The target was an MPN domain-containing protein from Bacillaceae.

Target sequence: MIELSEEQYEQIMEHGRREWPLEACGLLAGEEPGVILSVWPLENEWKARNRFFVSAKVVAQTLEHVSHAGHKVLAIYHTHPDTAPYPSYTDLLHHPDDNVIMVILSYKTNPPHMRCFTIKNRTCDEHPFSIKKR

Starting minibinder sequence: NEVEMYETIVKYLKQGLEALKFMLGFLQYEYKKLGPKNEKEQKQVKAGIENYKEVLAEYEKKLAAAIAKAKAAQ

Predicted starting complex, target first:
């Protein structure tokens, strides 16, 4: 189970809203078994419409900061600006079959809709999550 | 102790590799979308893909070294 605070959930929401209509991505880090302690937005380096790019240097620097905070990457989030909160064929094809959870936040609806998935053998199963009040 | 330190490093590197692989896949998808009409953008994405591959190779080397050190410390 992935546990987010309301503040962390809002941070992801604001990142996706700020980048809309572009996709936003970021890392969710914390401690096992699934408590999210930090949110690490990955800023799109291109400003052109329908284009997304985060350099490998930025990702590696972010991973070093996560490690320095004493946290582990538990999930990777990305947003769907106008499609449902389910993995696309491409999301399934390119996600490694490992322990990192895929989190998708969709703006197809208002309010936006979040879902979490485990990915194995190019298929997905929904993974439970909760948003904790302070 | 030294074993726990290297095992922790191994875990961090494994999770970092997964994040880098995900971002590489995302960028490869962007490359396929561009087609030949977007030559400038294709070159930029291709250069980005090469940079990801280089960083992944560095992480793979660090992971292998950390695994070996964890084994040696046992």
């Amino acid at each position: 189970m992935i546990e987010l605070s309301e503040e962390q959930y809002e941070q992801i929401m604001e990142h996706g809203r700020r980048e809309w209509p572009l996709e936003a991505c970021g890392l969710l880090a914390g401690e096992e078994p699934g408590v999210i302690l930090s949110v690490w937005p990955l800023e799109n380096e291109w400003k052109a419409r329908n284009r997304f790019f985060v350099s490998a240097k930025v990702v590696a620097q972010t991973l070093e900061h996560v490690s320095h905070a004493g946290h582990k990457v538990l999930a990777i989030y990305h947003t769907h600006p106008d499609t449902a909160p389910y993995p696309s064929y491409t999301d399934l094809l390119h996600h490694p079959d490992d322990n990192v959870i895929m989190v998708i936040l969709s703006y197809k609806t208002n309010p936006p809709h979040m879902r979490c998935f485990t990915i194995k053998n190019r298929t997905c199963d929904e993974h439970p999550f909760s948003i904790k009040k302070r | 102790n030294e074993v726990e330190m290297y095992e922790t490093i191994v875990k961090y590197l494994k999770q970092g590799l997964e994040a880098l692989k995900f971002m590489l896949g995302f960028l490869q998808y962007e490359y396929k979308k561009l087609g030949p009409k977007n030559e400038k953008e294709q070159k930029q994405v291709k250069a980005g893909i090469e940079n990801y591959k280089e960083v992944l190779a560095e992480y793979e080397k660090k992971l292998a070294a950390a695994i070996a050190k964890a084994k040696a410390a046992q």

Every structure and every effect on binding described here was computed, not measured.

Step 1 made three swaps in the starting binder, the initial template: Leu27→Phe, Glu30→Tyr and Glu41→Arg. The variant underperformed in silico. In the template's first helix, Leu27 had rested against target Phe53 and Glu30 had grazed target Asn50 and Phe52, while Glu41, in the second helix, had formed a salt bridge with target Arg51. Placing one arginine opposite another may have been costly, but the variant could not be docked reliably, and no swap could be blamed individually.

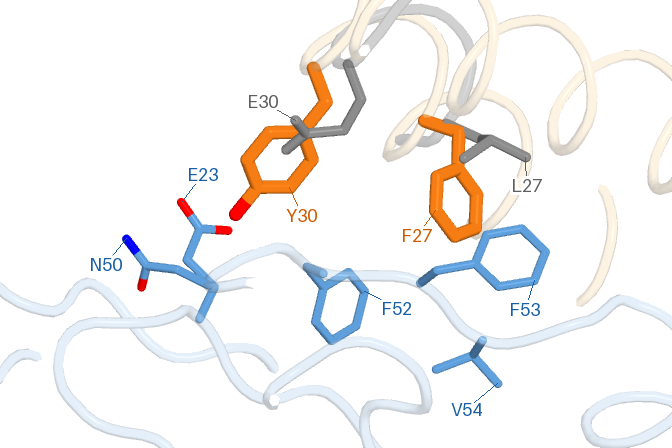
Leu27→Phe and Glu30→Tyr near target Asn50, Phe52 and Phe53, with old side chains in gray, new ones in orange and target residues in blue. Here and below, any dashes link polar atoms that lie close in one sampled model; the text follows the consensus of the predictions, so the two can differ.

Step 2, Phe22→Leu, was predicted to be deleterious. The ring of this first-helix residue had lain against target Ile76 and His95. No trustworthy pose emerged with leucine, which suggested that hydrophobicity was not enough and that the site favored a larger or flatter side chain.

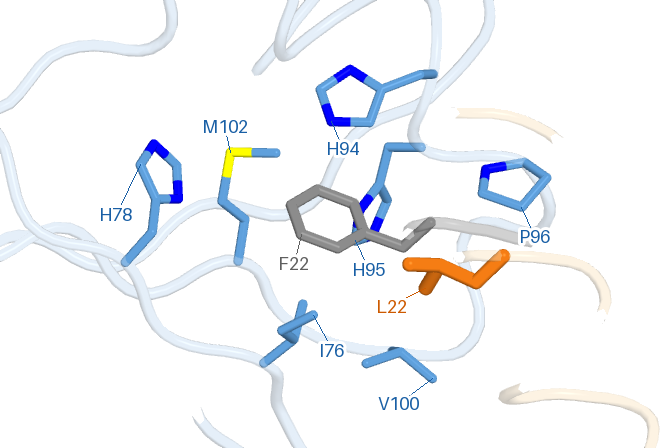
Phe22→Leu beside target Ile76, His94, His95 and Pro96.

Step 3 combined Glu30→Phe, Gln44→Ile and Val55→Tyr, and came out behind in the prediction. Binder Glu30 had made only marginal contact, whereas Gln44 and Val55, in the second helix, had met target Trp46 and Ala56, respectively. The variant's placement was too uncertain to show why the added hydrophobic bulk did not help.

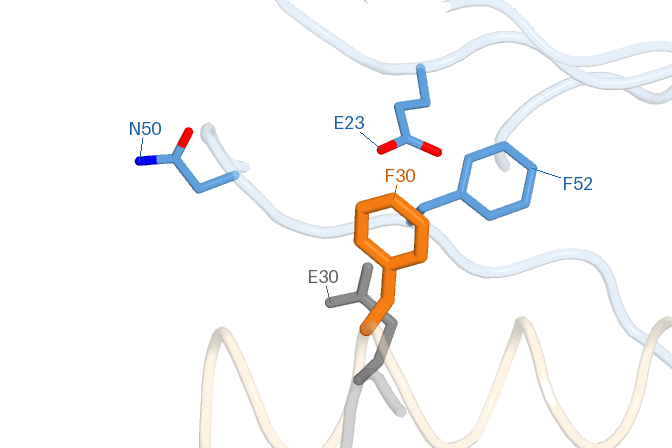
Glu30→Phe near target Glu23, Asn50 and Phe52, with the variant laid onto the template's pose.

Step 4 introduced Gly16→Ile, Ala19→Ser and Gly48→Asn; the result was inferior by the score. All three original residues had just brushed the target: Gly16 at its Leu63, Ala19 at its Leu27, Leu63 and Ile76, and Gly48 at its Phe53. Crowding at the former glycines or a hydroxyl among nonpolar groups could have been responsible, but there was no dependable model of the complex to check.

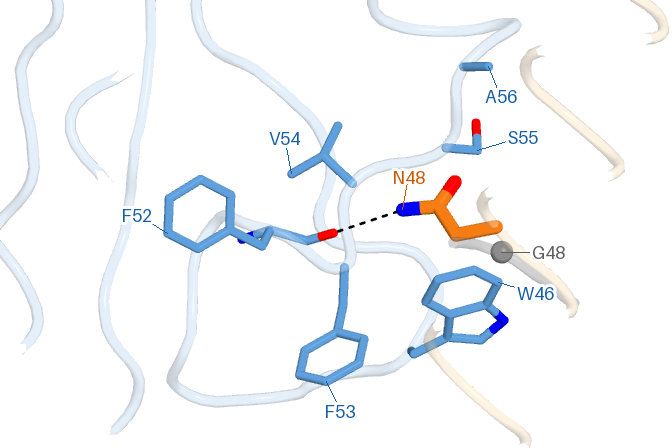
Gly48→Asn near target Trp46, Phe53 and Val54.

Step 5, Ala19→Ile, outperformed the template in silico by a wide margin. Where alanine had scarcely reached the target's aliphatic patch, isoleucine extended from the first helix to pack against target Val73. Binder Phe22 gained contact with target His94, and binder Tyr31 formed a hydrogen bond to the backbone of target Phe52, although binder Glu18 and Tyr52 lost their packing against target Val100 and Val59, respectively. The larger side chain probably filled hydrophobic space that a methyl group had left empty. This design became the template.

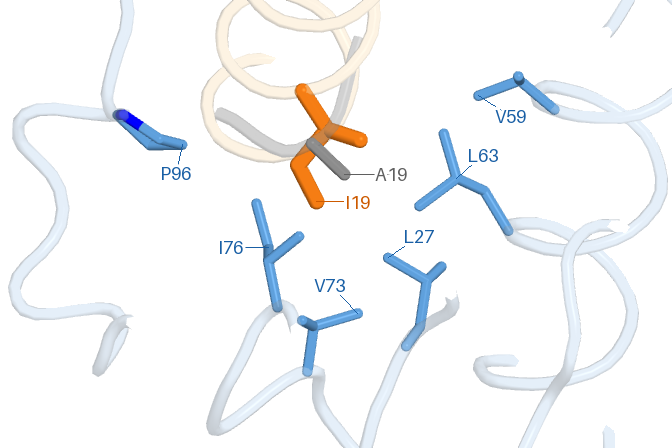
Ala19→Ile among target Leu27, Leu63, Val73 and Ile76.

Step 6, Met23→Phe, was predicted to be neutral. One helical turn beyond binder Ile19, the ring kept methionine's contacts with target Cys25 and Val59 and added Leu42. Elsewhere in the binder, Glu30 gained a salt bridge to target Arg51, Glu41 stopped packing against that arginine, and Tyr31 lost its hydrogen bond. The site seemed to accept either large hydrophobic residue, and the template kept methionine.

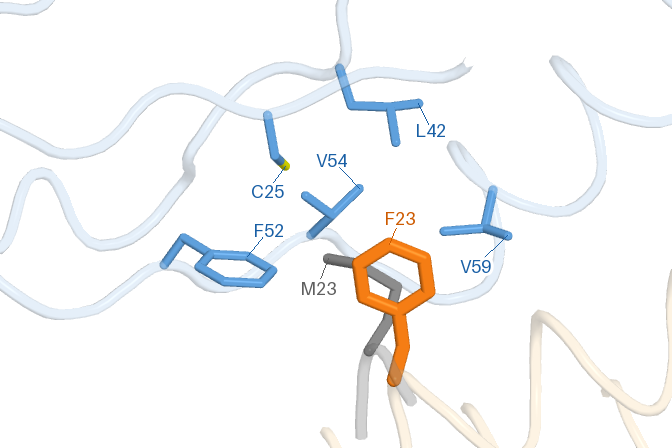
Met23→Phe beside target Cys25, Leu42 and Val59.

Step 7 brought together Ile19→Ala, Met23→Glu and Glu41→Asp, which underperformed in silico. The binder adopted a different pose, with Ala19 against target His94 and Glu23 against target Phe53, while the shorter Asp41 no longer engaged target Arg51. Shrinking one hydrophobic residue and charging another plausibly dislodged the first helix, though the lost salt bridge may also have mattered.

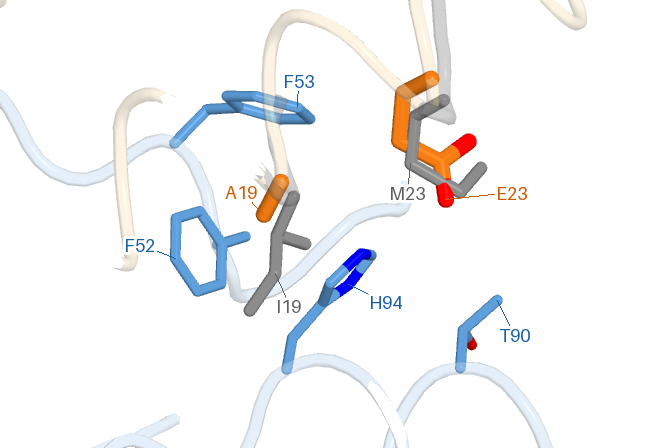
Ile19→Ala and Met23→Glu near target Phe53 and His94, with the old binder laid onto the new pose.

Step 8, Tyr59→Asp, came out far behind in the prediction. This second-helix tyrosine had leaned on target Ala60, whereas aspartate found no lasting partner, and binder Tyr31 again lost its hydrogen bond. These changes hardly explained so large a drop. Aspartate is a poor helix former, so the binder's own fold may have suffered.

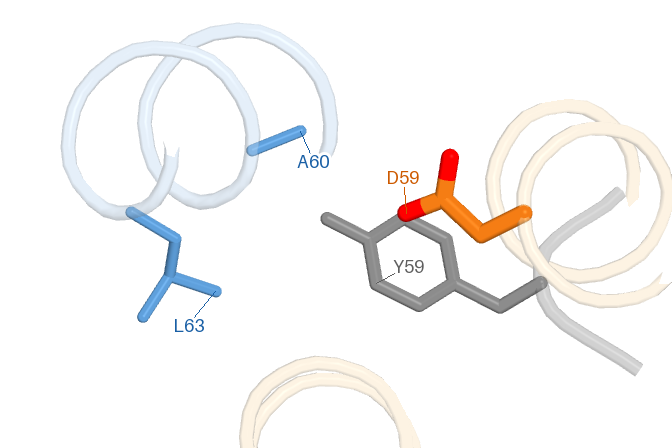
Tyr59→Asp near target Ala60 and Leu63.

Step 9 tried Gly16→Leu, Gly35→Ile and Asn51→Leu, a set predicted to be strongly deleterious. Binder Leu16 gained packing against target Val59, Ala60 and Leu63, but its neighbors changed partners: Ile19 left target Val73 for Leu27 and Val59, and Tyr12 left target Ser67 for the backbone of Ala60. In the binder's loop, the backbone hydrogen bond from Gly35 to target Arg51 disappeared, and in the second helix Leu51 made no steady contact. Leu16 may have acted as a wedge, or the loop may have needed glycine's flexibility.

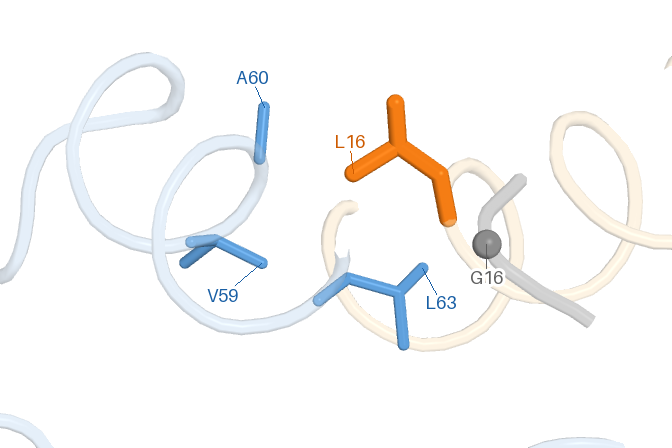
Gly16→Leu beside target Val59, Ala60 and Leu63.

Step 10, Glu18→Leu, was inferior by the score. The first-helix glutamate had only skimmed target Pro96 and Asp97, and leucine settled onto the proline. Binder Ile19, Phe22 and Met23 also gained packing, while Tyr31 lost its hydrogen bond. The contacts did not account for the decline; perhaps this edge of the interface suited a polar residue.

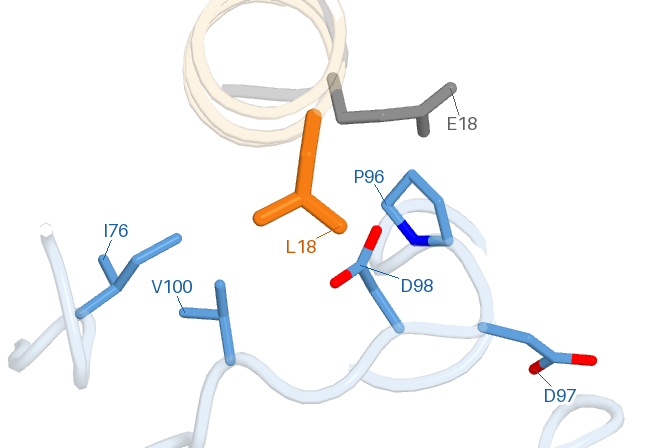
Glu18→Leu near target Pro96, Asp97 and Asp98.

Step 11, comprising Phe26→Ile, Tyr31→Phe and Val55→Met, finished level with the template in the prediction. Binder Ile26 still touched target Phe52, and binder Met55 reached target Ala60 as well as Ala56. Binder Phe31 lacked the hydroxyl for tyrosine's hydrogen bond and also gave up contact with target Trp46 and Arg51. Gains and losses may have cancelled, and none of the swaps was kept.

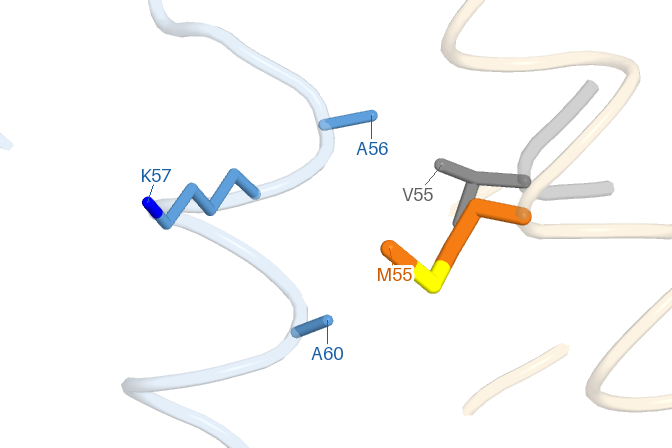
Val55→Met beside target Ala56, Lys57 and Ala60.

Step 12, Phe22→Tyr, made little difference in silico and was not adopted. Tyrosine occupied the same site as phenylalanine, among target Ile76, His94, His95 and Pro96. Taken with the leucine of step 2, this suggested that the aromatic ring mattered and that there was room for a hydroxyl.

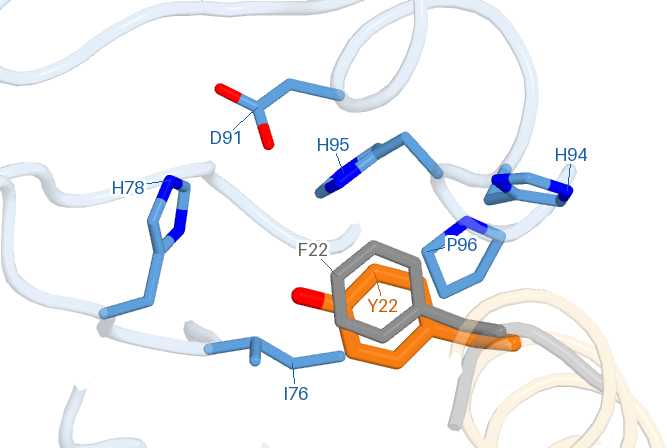
Phe22→Tyr among target Ile76, His94, His95 and Pro96.

Step 13, Ile19→Ser, was far inferior by the score. Isoleucine had packed against target Val73, and with serine the binder could no longer be placed with confidence. A small polar side chain presumably left the patch unfilled and paid a price for shedding water, consistent with isoleucine's advantage over alanine.

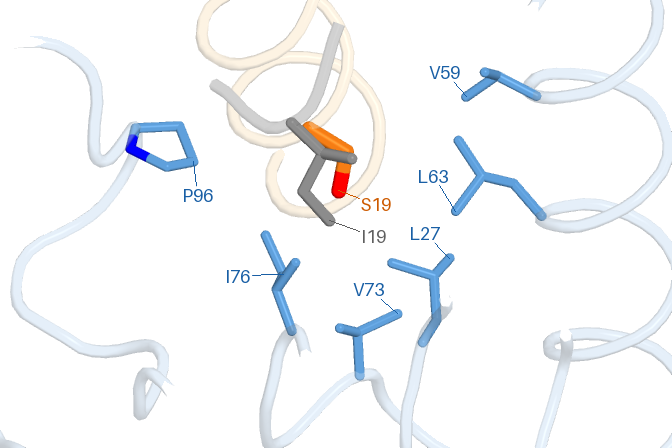
Ile19→Ser near target Leu27, Leu63, Val73 and Ile76.

Step 14 made three first-helix swaps, Gln15→Asn, Met23→Phe and Phe26→Gly, and came out ahead in the prediction. Binder Asn15 kept the hydrogen bond to the backbone of target Val73 and added packing against target Lys72. Binder Phe23 again reached target Leu42, while Gly26 gave up target Phe52 and merely grazed His94. Binder Ile19 now also packed against target Leu27, Ile76 and Val100, although binder Tyr31 and Gln44 lost their hydrogen bonds to the target.

Since Met23→Phe alone had been neutral, the gain apparently required at least one of the other swaps. Smaller flanking residues may have let the helix seat more closely. All three swaps were carried into the new template.

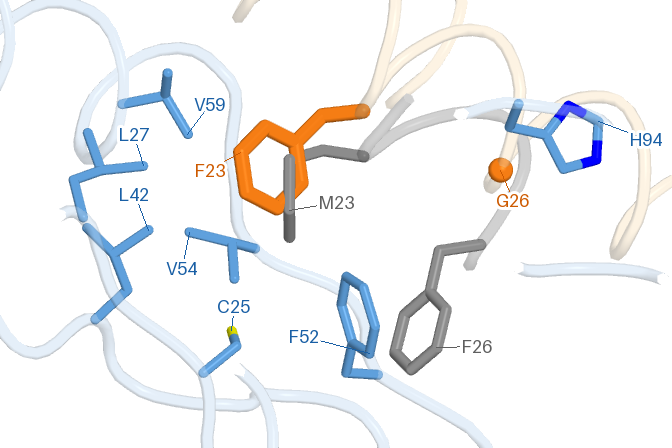
Met23→Phe and Phe26→Gly near target Cys25, Leu42, Phe52, Val59 and His94.

Step 15 applied Ile9→Lys, Tyr29→Ala and Glu58→Asn, with a neutral predicted effect. Binder positions 9 and 58 had no steady target partner before or after. Binder Tyr29 had covered target Thr90, Leu93 and His94, of which alanine retained only His94, while binder Gln44 regained a hydrogen bond to target Arg49. The tyrosine ring therefore looked dispensable in this combination. The template stayed unchanged.

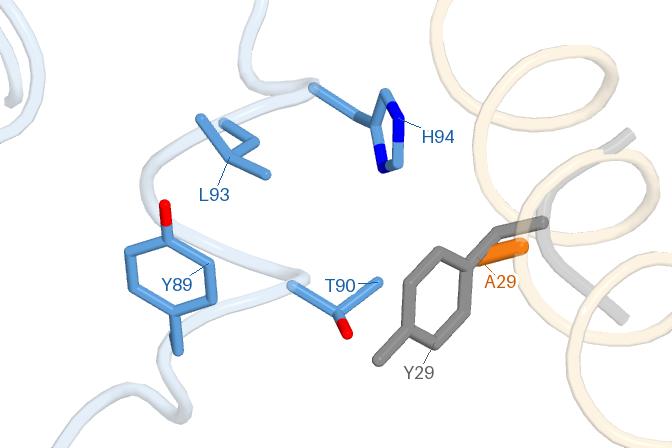
Tyr29→Ala beside target Thr90, Leu93 and His94.

Step 16, with Ile19→Leu, Phe22→Met and Tyr29→Ser, underperformed in silico. Binder Leu19 held on to target Val73 and Val100 but lost Leu27, Leu63 and Ile76. Binder Met22 kept the ring's partners, and Ser29 traded broad packing for a hydrogen bond to target His94. Isoleucine's branching may have fitted the patch better, or the aromatic ring at position 22 may have been missed; this step could not separate the causes.

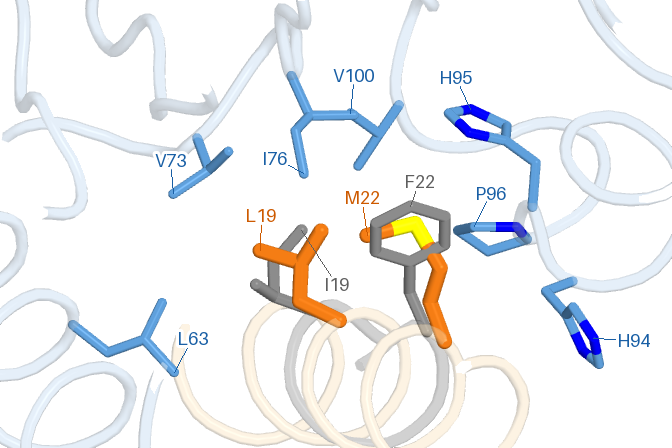
Ile19→Leu and Phe22→Met among target Val73, Ile76, His95 and Val100.

Step 17, Val55→Ala, was on a par with the template by the score and was not kept. Valine's packing against target Ala56 dwindled to a glancing touch. Together with the tolerated methionine of step 11, this implied that the second-helix contact contributed little.

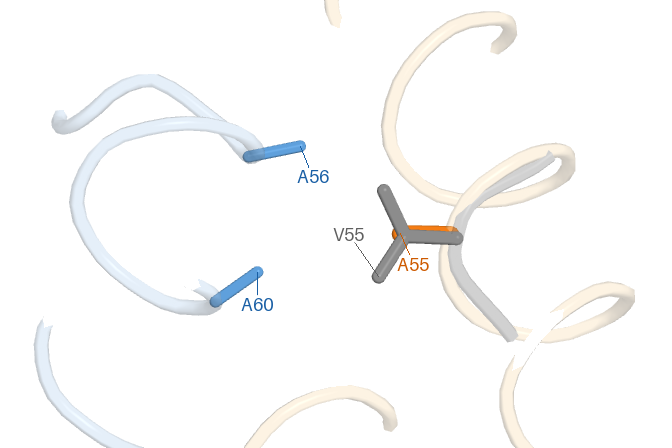
Val55→Ala near target Ala56 and Ala60.

Step 18 combined Phe23→Tyr, Glu30→Tyr and Val45→Ser, and came out neither ahead nor behind in the prediction. Binder Tyr23 kept target Leu42 and Val59 while exchanging Cys25 for Phe52 and Val54. Binder Tyr30 lay against target Trp46 and Arg51 and hydrogen-bonded to the latter, but Ser45 surrendered most of valine's contact with that tryptophan. The changes may have offset one another, and the template was retained.

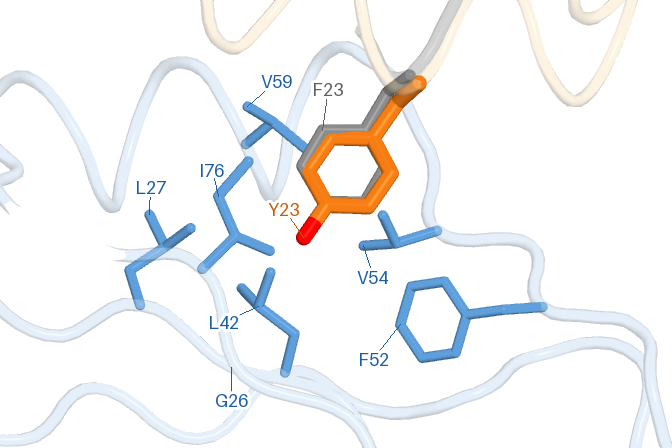
Phe23→Tyr among target Leu42, Phe52, Val54 and Val59.

The best design overall was that of step 14, which carried Gln15→Asn, Ala19→Ile, Met23→Phe and Phe26→Gly. It far outperformed the starting binder in silico, and its interface was predicted with confidence.

Final sequence: NEVEMYETIVKYLKNGLEILKFFLGGLQYEYKKLGPKNEKEQKQVKAGIENYKEVLAEYEKKLAAAIAKAKAAQ

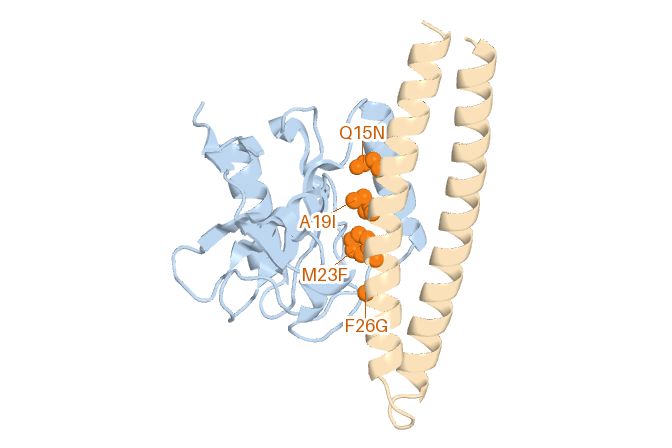
The final complex, with the target in pale blue, the binder in pale orange and the side chains that differ from the start as orange spheres.

The predictions favored an interface carried mainly by the binder's first helix. The clearest preference was for isoleucine at position 19, set among target Leu27, Leu63, Val73, Ile76 and Val100. Binder position 22 did best with phenylalanine or tyrosine against target Ile76 and His94 to Pro96, and position 23 accepted methionine or an aromatic ring near target Leu42 and Val59. The best design also paired glycine at 26 with asparagine at 15, whose amide bonded to the target's backbone, though neither swap was tested alone. Binder Leu20 and Tyr52 made further contacts but were never varied, while positions 29 and 55 appeared tolerant of alanine.

The predictions disfavored a small or polar residue at binder position 19, leucine at 18 or 22, and aspartate at 59. On weaker evidence, from combined swaps, they also argued against a negative charge at 23, bulk in place of Gly16 or Gly35, and replacing Glu41 with arginine or aspartate.